User: The target is a cyanophycin synthase-like N-terminal domain-containing protein from Eggerthellaceae.

Target sequence: MDRPVRIERIVVRRDRIVCEVAIPDPRMRRTTPILSRRALDSYPTLAHHACINEKGKTFGAVIEGTSVPHLLEHMIIDEQVRRSSCDAASFTGTTRWVDEDAGVARIEVSFADDLCALASAKEAEHRLNDAMRRCFQ

Starting minibinder: GKLERFREFLRRLEALIARMPDSEDSRRLAAKARELQQLSPEEIEDARFLMGDDIFAFASKDEYIVFSTNPDGEPDLLVVYVEDQ

Structure prediction before any mutation:
């Protein structure tokens, strides 16, 4: 029953979902090289997502040292890609800490289909938790 | 057709409920499944639901239901509310 990352609440807006995310354990709030490798094994296209960041213009540039909610955002995008005829460029997302010391984050991800976005968020949460459990034991 | 897909969706939901321990959540989900069983063919044609391999979603008037039927994982249910404005 261990869920290192918990989507506590989702609000469906006209063209996006807004996810409230909790990561109670401070050791699990940042990605590691091992977690990043496992994520890329499951979602090889994550590396090519457009993502303006301090190291470049792709998510692959920061995946080894970004926030776990940021990784979850991109996993939700790739789950939507898997379930649709759209590519990753069709979706936008943002992530921020609401309170990093408490492990509370907010993810916004656009969608073309609300049910697809919801299923994608749940599957991404499941897969991320599975990968994290293996990394920390 | 959509009617056959809805029947399979409902069968998967009922199978999930059968695996859940008795709780307020499982009883609420069972009540929702009973409501879905009462839909007419016309209502089913208007229904919005998604069937994946292991993840399913259904839209109702004021909420969404998202659930997993993965037999190796924990039964998992997420109820999502729609903001009116």
């Amino acid at each position: 029953m261990d869920r290192p990352v918990r989507i506590e609440r989702i609000v469906v807006r006209r063209d996006r979902i807004v996810c409230e995310v909790a990561i109670p354990d401070p050791r699990m709030r940042r990605t590691t090289p091992i977690l990043s490798r496992r994520a890329l094994d499951s979602y090889p296209t994550l590396a090519h997502h457009a993502c303006i960041n301090e190291k470049g213009k792709t998510f692959g540039a920061v995946i080894e040292g970004t926030s776990v909610p940021h990784l979850l955002e991109h996993m939700i995008i790739d789950e939507q890609v898997r379930r649709s005829s759209c590519d990753a460029a069709s979706f936008t997302g943002t992530t921020r800490w609401v309170d990093e010391d408490a492990g509370v984050a907010r993810i916004e991800v656009s969608f073309a289909d609300d049910l697809c976005a919801l299923a994608s968020a749940k599957e991404a949460e499941h897969r991320l938790n599975d990968a994290m459990r293996r990394c920390f034991q | 057709g959509k009617l056959e897909r809805f029947r399979e969706f409902l069968r998967r939901l009922e199978a999930l409920i059968a695996r859940m321990p008795d709780s307020e959540d499982s009883r609420r989900l069972a009540a929702k499944a009973r409501e879905l069983q009462q839909l007419s063919p016309e209502e089913i044609e208007d229904a919005r639901f998604l069937m994946g391999d292991d993840i399913f979603a259904f839209a109702s008037k004021d909420e969404y239901i998202v659930f997993s039927t993965n037999p190796d994982g924990e039964p998992d249910l997420l109820v999502v509310y729609v903001e009116d404005q």

Advisor: All structures and outcomes here are computed predictions, not laboratory measurements.

User: What do L3V, A59P and E74V do to the starting binder?

Advisor: Together they are predicted to be beneficial, and this variant becomes the running best. None of the new residues holds a stable contact with the target. Elsewhere, binder Asp53 gains a salt bridge to target Arg83, and binder Ile55 shifts from target Glu123 to Leu118. Other packing is lost, so the contacts offer no clear explanation.

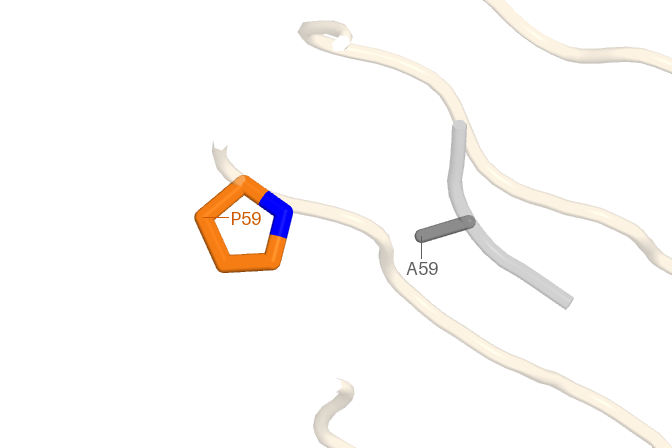
A59P, with the old side chain gray and the new orange; target residues, blue in other close-ups, are too distant to appear. These views use one predicted model apiece and draw its polar contacts as dashes; the discussion ignores those that don't recur across predictions.

User: What about adding A57V, P71S and D72R?

Advisor: This variant is predicted to be strongly beneficial and takes over as the running best. In the binder's first strand, Ala57 only grazes target Leu115, whereas the larger Val57 packs against target Leu115, Leu118 and Ala119, a hydrophobic helical patch. Two previously marginal loop positions also engage: Ser71 hydrogen-bonds to target Asp130, and Arg72 pairs with target Asp2 while resting against target Arg133 despite their like charges. Any of these could contribute.

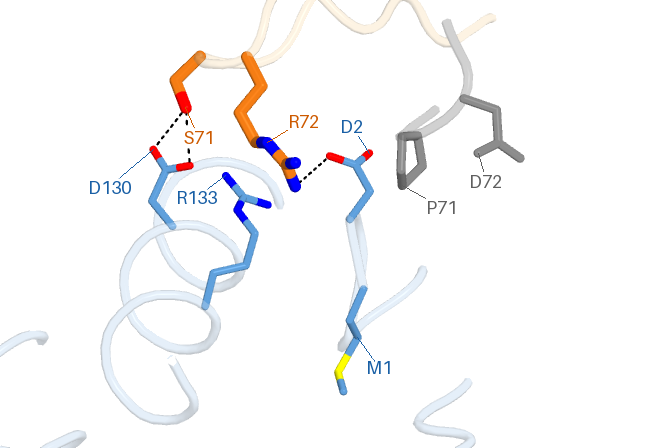
D72R and P71S, with target Met1, Asp2, Asp130 and Arg133.

User: How do F49I, V74I and Y81M fare?

Advisor: They are predicted to be strongly deleterious. Binder positions 49 and 74 make little contact before or after. Met81 keeps the backbone hydrogen bond to target Val12 and adds one to Ile10. However, binder Asn70 leaves target His126, and binder Ser71 switches from target Asp130 to Arg133, so the cost may be indirect.

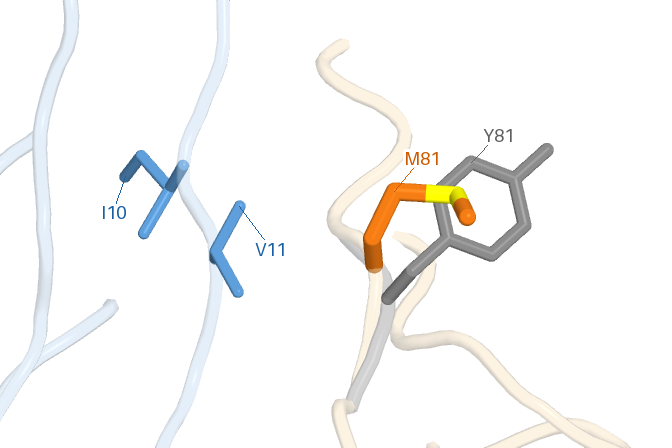
Y81M, with target Ile10 and Val11.

User: And L50F with S71P?

Advisor: The pair is predicted to be strongly deleterious. In a binder loop, Leu50 lies against target Leu115 and Ala119; the bulkier phenylalanine trades Leu115 for target Arg83. Proline at 71 lacks serine's hydroxyl and loses the hydrogen bond to target Asp130. Either loss could matter.

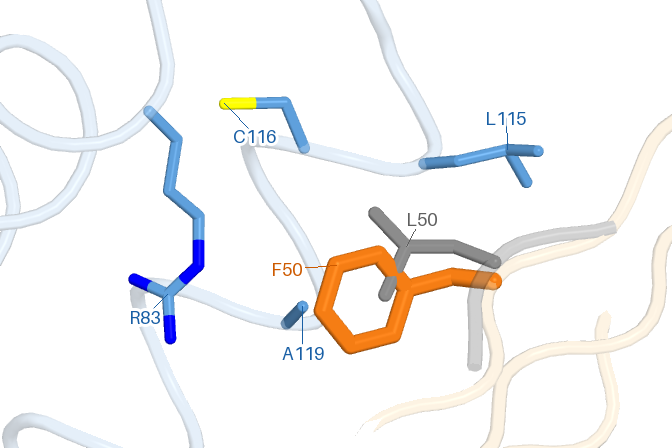
L50F, with target Arg83, Leu115, Cys116 and Ala119.

User: What happens with F49M, V57R and Q85Y?

Advisor: These changes are predicted to be strongly deleterious, and the binder can no longer be placed reliably. Arg57 would bring a long, charged side chain into the hydrophobic patch that valine occupies. That is a plausible cause, though binder Gln85, which rests on target Arg13, and Phe49 change too.

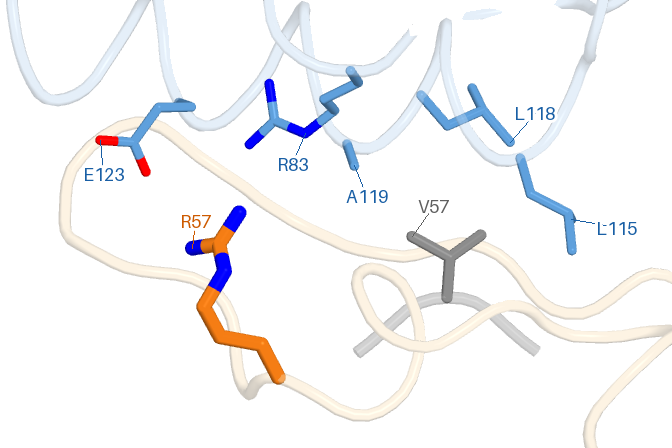
V57R, with target Leu115, Leu118 and Ala119.

User: What about N70Y, D76T and V80A?

Advisor: This combination is predicted to be strongly deleterious. Tyr70 swaps a hydrogen bond to target Asp2 for one to Glu123. On the binder's third strand, Thr76 loses aspartate's salt bridges to target Arg3 and Lys122, and the small Ala80 reaches only target Ile10, where valine also covers Val11 and Leu118. Lost charge pairing and thinner packing may both hurt.

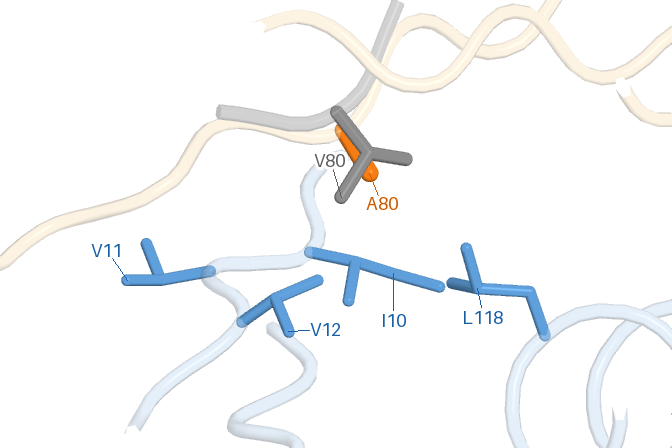
V80A, with target Ile10, Val11, Val12 and Leu118.

User: How about F49Y, I55L and V80T?

Advisor: They are predicted to be strongly deleterious, leaving no trustworthy model of the complex. Threonine resembles valine in shape but would put a hydroxyl beside target Ile10 and Leu118. Leucine branches differently from binder Ile55 and may fit less well against target Ala119, Lys122 and Glu123. Neither effect can be separated from F49Y.

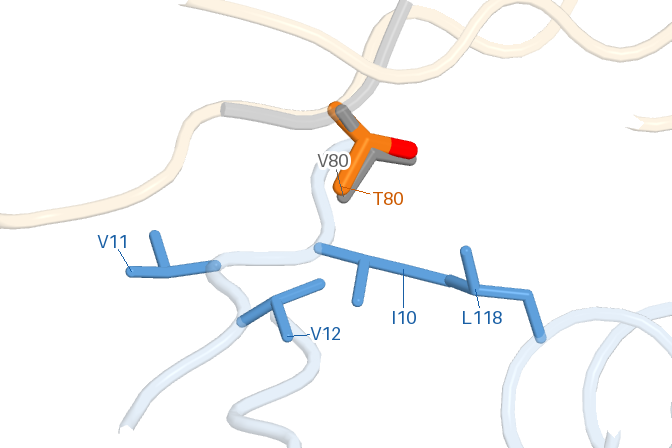
V80T, with target Ile10, Val11, Val12 and Leu118.

User: What do V3L, T69V and V82T do?

Advisor: The variant is predicted to be strongly deleterious. Leu3 and Val69 have no lasting target contact, and Thr82 turns a glancing contact with target Val12 into a hydrogen bond to its backbone. Binder Val66 and Val80 lose packing against target Lys122 and Val11, respectively, but these shifts hardly explain so large a drop.

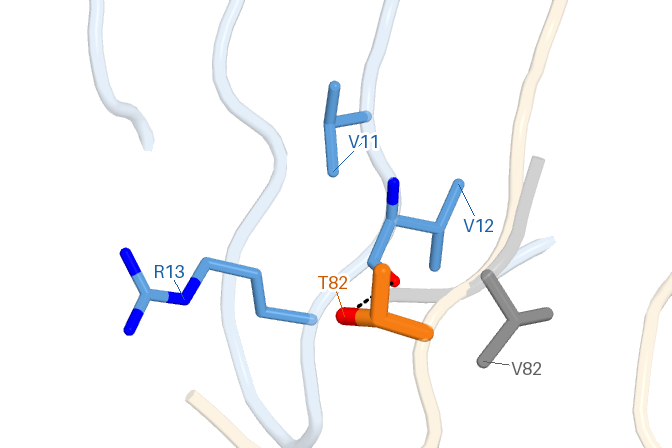
V82T, with target Val11, Val12 and Arg13.

User: And I55P, V57I and R72D?

Advisor: Together they are predicted to be strongly deleterious, with no dependable binding arrangement. Proline at 55 removes a backbone NH and may distort the strand facing the target helix, while Ile57 may crowd it. Asp72 would also replace the salt bridge to target Asp2 with a like charge.

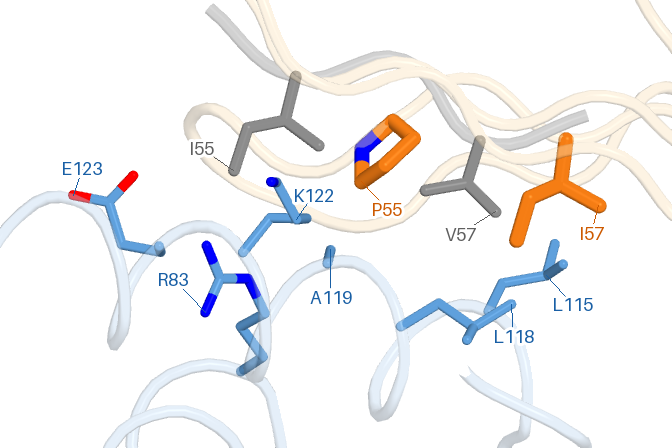
V57I and I55P, with target Leu115, Leu118, Ala119 and Lys122.

User: What comes of I55K, S68Q and Y81L?

Advisor: This set is predicted to be strongly deleterious. Lys55 gives up isoleucine's packing for a salt bridge to target Glu123, and sits near the positive target Arg83. Gln68 bonds to target Glu123 instead of His126, and binder Asn70 and Ser71 lose their contacts with target His126 and Asp130. The new polar contacts, including Leu81's backbone bond to target Ile10, apparently fail to compensate.

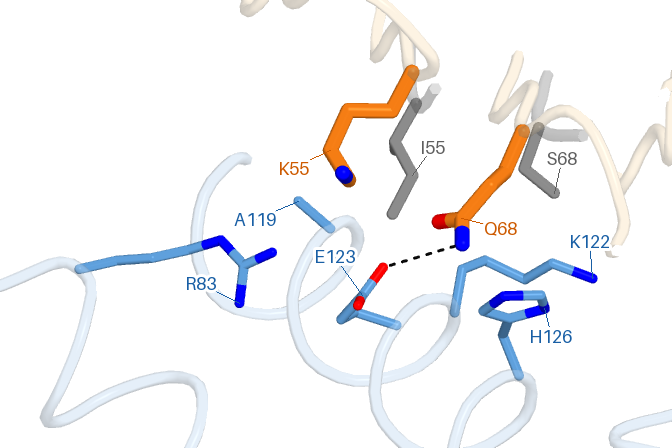
I55K and S68Q, with target Arg83, Ala119, Lys122, Glu123 and His126.

User: What about R48M, L78M and V80K?

Advisor: These are predicted to be strongly deleterious, and the binder's placement becomes uncertain. In the running best, Leu78 and Val80 both cover target Ile10, so Lys80 would probably bury a charge on a nonpolar surface. Met48 also cannot keep arginine's salt bridges to target Asp113 and Asp114.

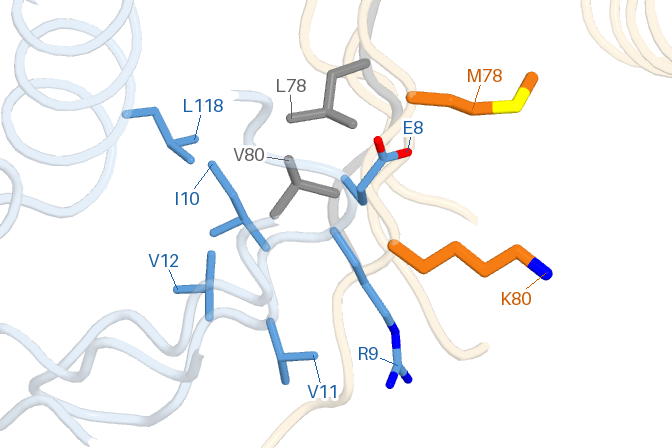
V80K and L78M, with target Ile10, Val11, Val12 and Leu118.

User: How do Y64R, V66D and E83D fare?

Advisor: They are predicted to be strongly deleterious, and no convincing complex emerges. On the binder's second strand, Tyr64 packs against target Val12, Leu115 and Leu118 and hydrogen-bonds to Asp114, while binder Val66 also meets Leu118. Charges likely suit this surface poorly, and the shorter Asp83 might struggle to reach target Arg13.

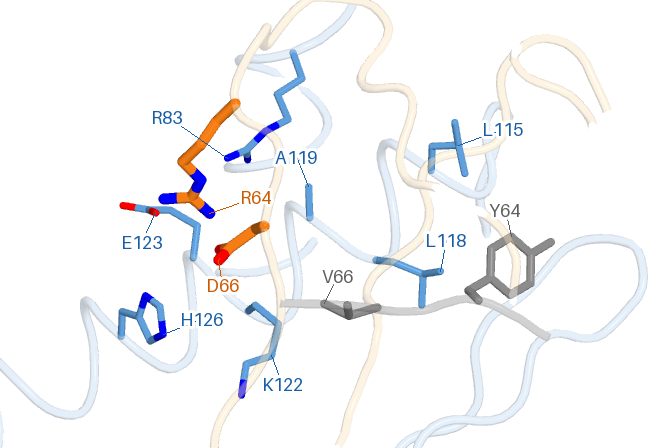
Y64R and V66D, with target Leu115, Leu118, Ala119 and Lys122.

User: And T69I with Y81E?

Advisor: The pair is predicted to be beneficial, giving a new running best. Ile69, like threonine, only brushes target His126. Glu81 keeps the backbone bond to target Val12 and adds a salt bridge to Arg9. Meanwhile, binder Ser68 replaces Val66 in packing against target Lys122, and binder Asp76 parts from target Arg3 and the like-charged Glu125. Neither change can be credited alone.

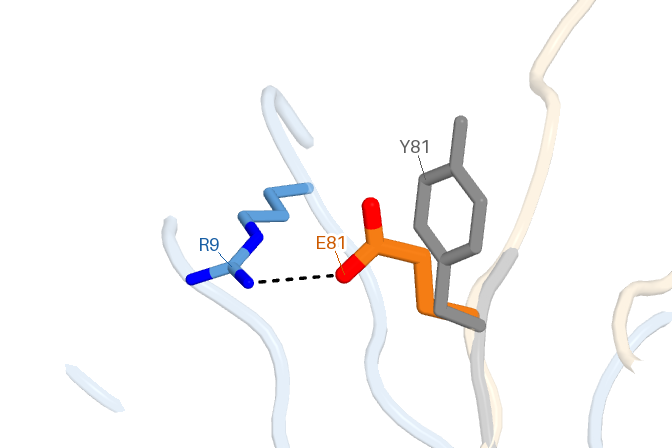
Y81E, with target Arg9.

User: What happens with R48I, S68P and E81L?

Advisor: This variant is predicted to be strongly deleterious and has no reliable docked position. Pro68 would remove serine's hydrogen bond to target His126 and could disrupt the binder's second strand. The other changes remove the charges that pair with target Asp113, Asp114 and Arg9.

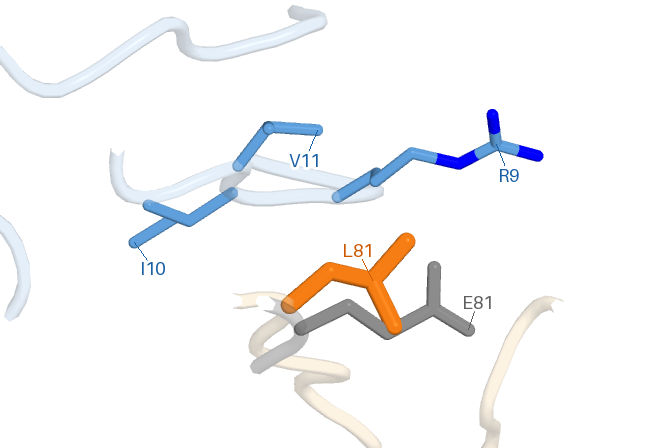
E81L, with target Arg9, Ile10 and Val11.

User: What about R48K and E81I?

Advisor: They are predicted to be neutral, so the running best stays. Lys48 loses the salt bridges to target Asp113 and Asp114, and Ile81 loses the one to target Arg9 while keeping the backbone bond to Val12. Those bridges therefore seem dispensable, which casts suspicion on Pro68 in the previous variant.

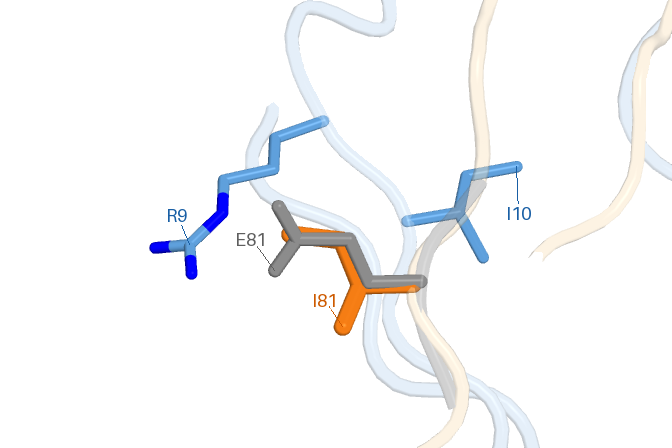
E81I, with target Arg9 and Ile10.

User: How about I55R, S68L and V80F?

Advisor: The changes are predicted to be strongly deleterious, leaving the bound arrangement unresolved. Arg55 would put a positive charge near target Lys122, Leu68 cannot keep serine's hydrogen bond to target His126, and Phe80 may be too bulky for valine's place against target Ile10 and Leu118.

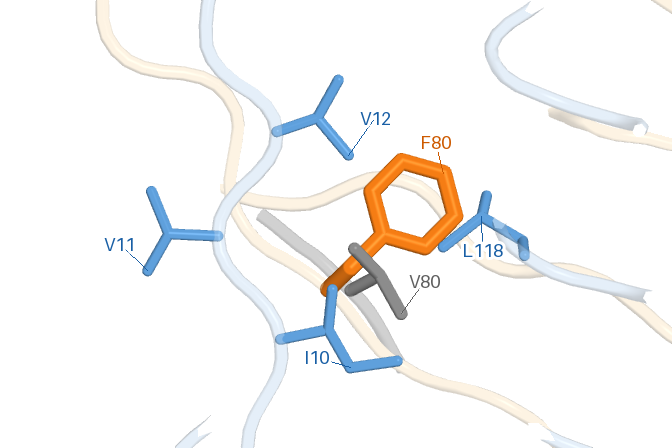
V80F, with target Ile10, Val11, Val12 and Leu118.

User: Which design is best overall?

Advisor: It carries L3V, A57V, A59P, T69I, P71S, D72R, E74V and Y81E, which together are predicted to be strongly beneficial relative to the start, with a confidently modelled interface.

Final sequence: GKVERFREFLRRLEALIARMPDSEDSRRLAAKARELQQLSPEEIEDARFLMGDDIFVFPSKDEYIVFSINSRGVPDLLVVEVEDQ

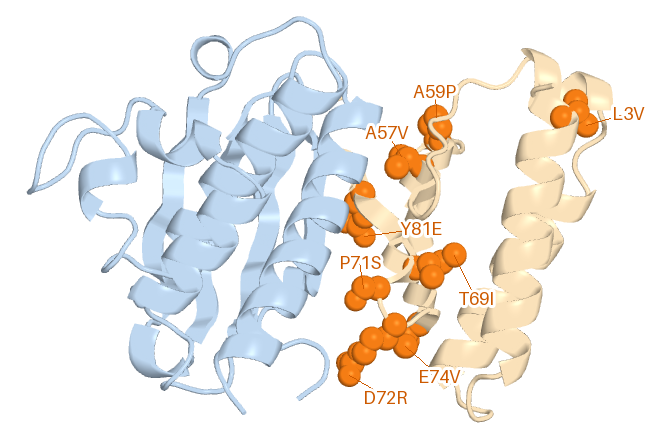
The final complex, with the target pale blue, the binder pale orange and side chains that differ from the start as orange spheres.

User: What does this target want from a binder?

Advisor: The predictions favor hydrophobic cover over target Ile10, Val12, Leu115, Leu118 and Ala119. The binder supplies it through aliphatic Leu50, Ile55, Val57, Val66, Leu78 and Val80, plus Tyr64, which also hydrogen-bonds to target Asp114.

Around that core, they favor small hydrogen-bonding side chains at binder positions 68 and 71, facing target His126 and Asp130. Binder Arg72, Asp76 and Glu83 complement target Asp2, Lys122 and Arg13, and the third strand's backbone pairs with target Val12. Salt bridges from binder positions 48 and 81 appear optional.

Because the changes come in groups, individual preferences remain inferences. Still, the predictions argue against charges at binder positions 55, 57, 64, 66 and 80, prolines at 55 and 68, and smaller, bulkier or more polar replacements for Val80.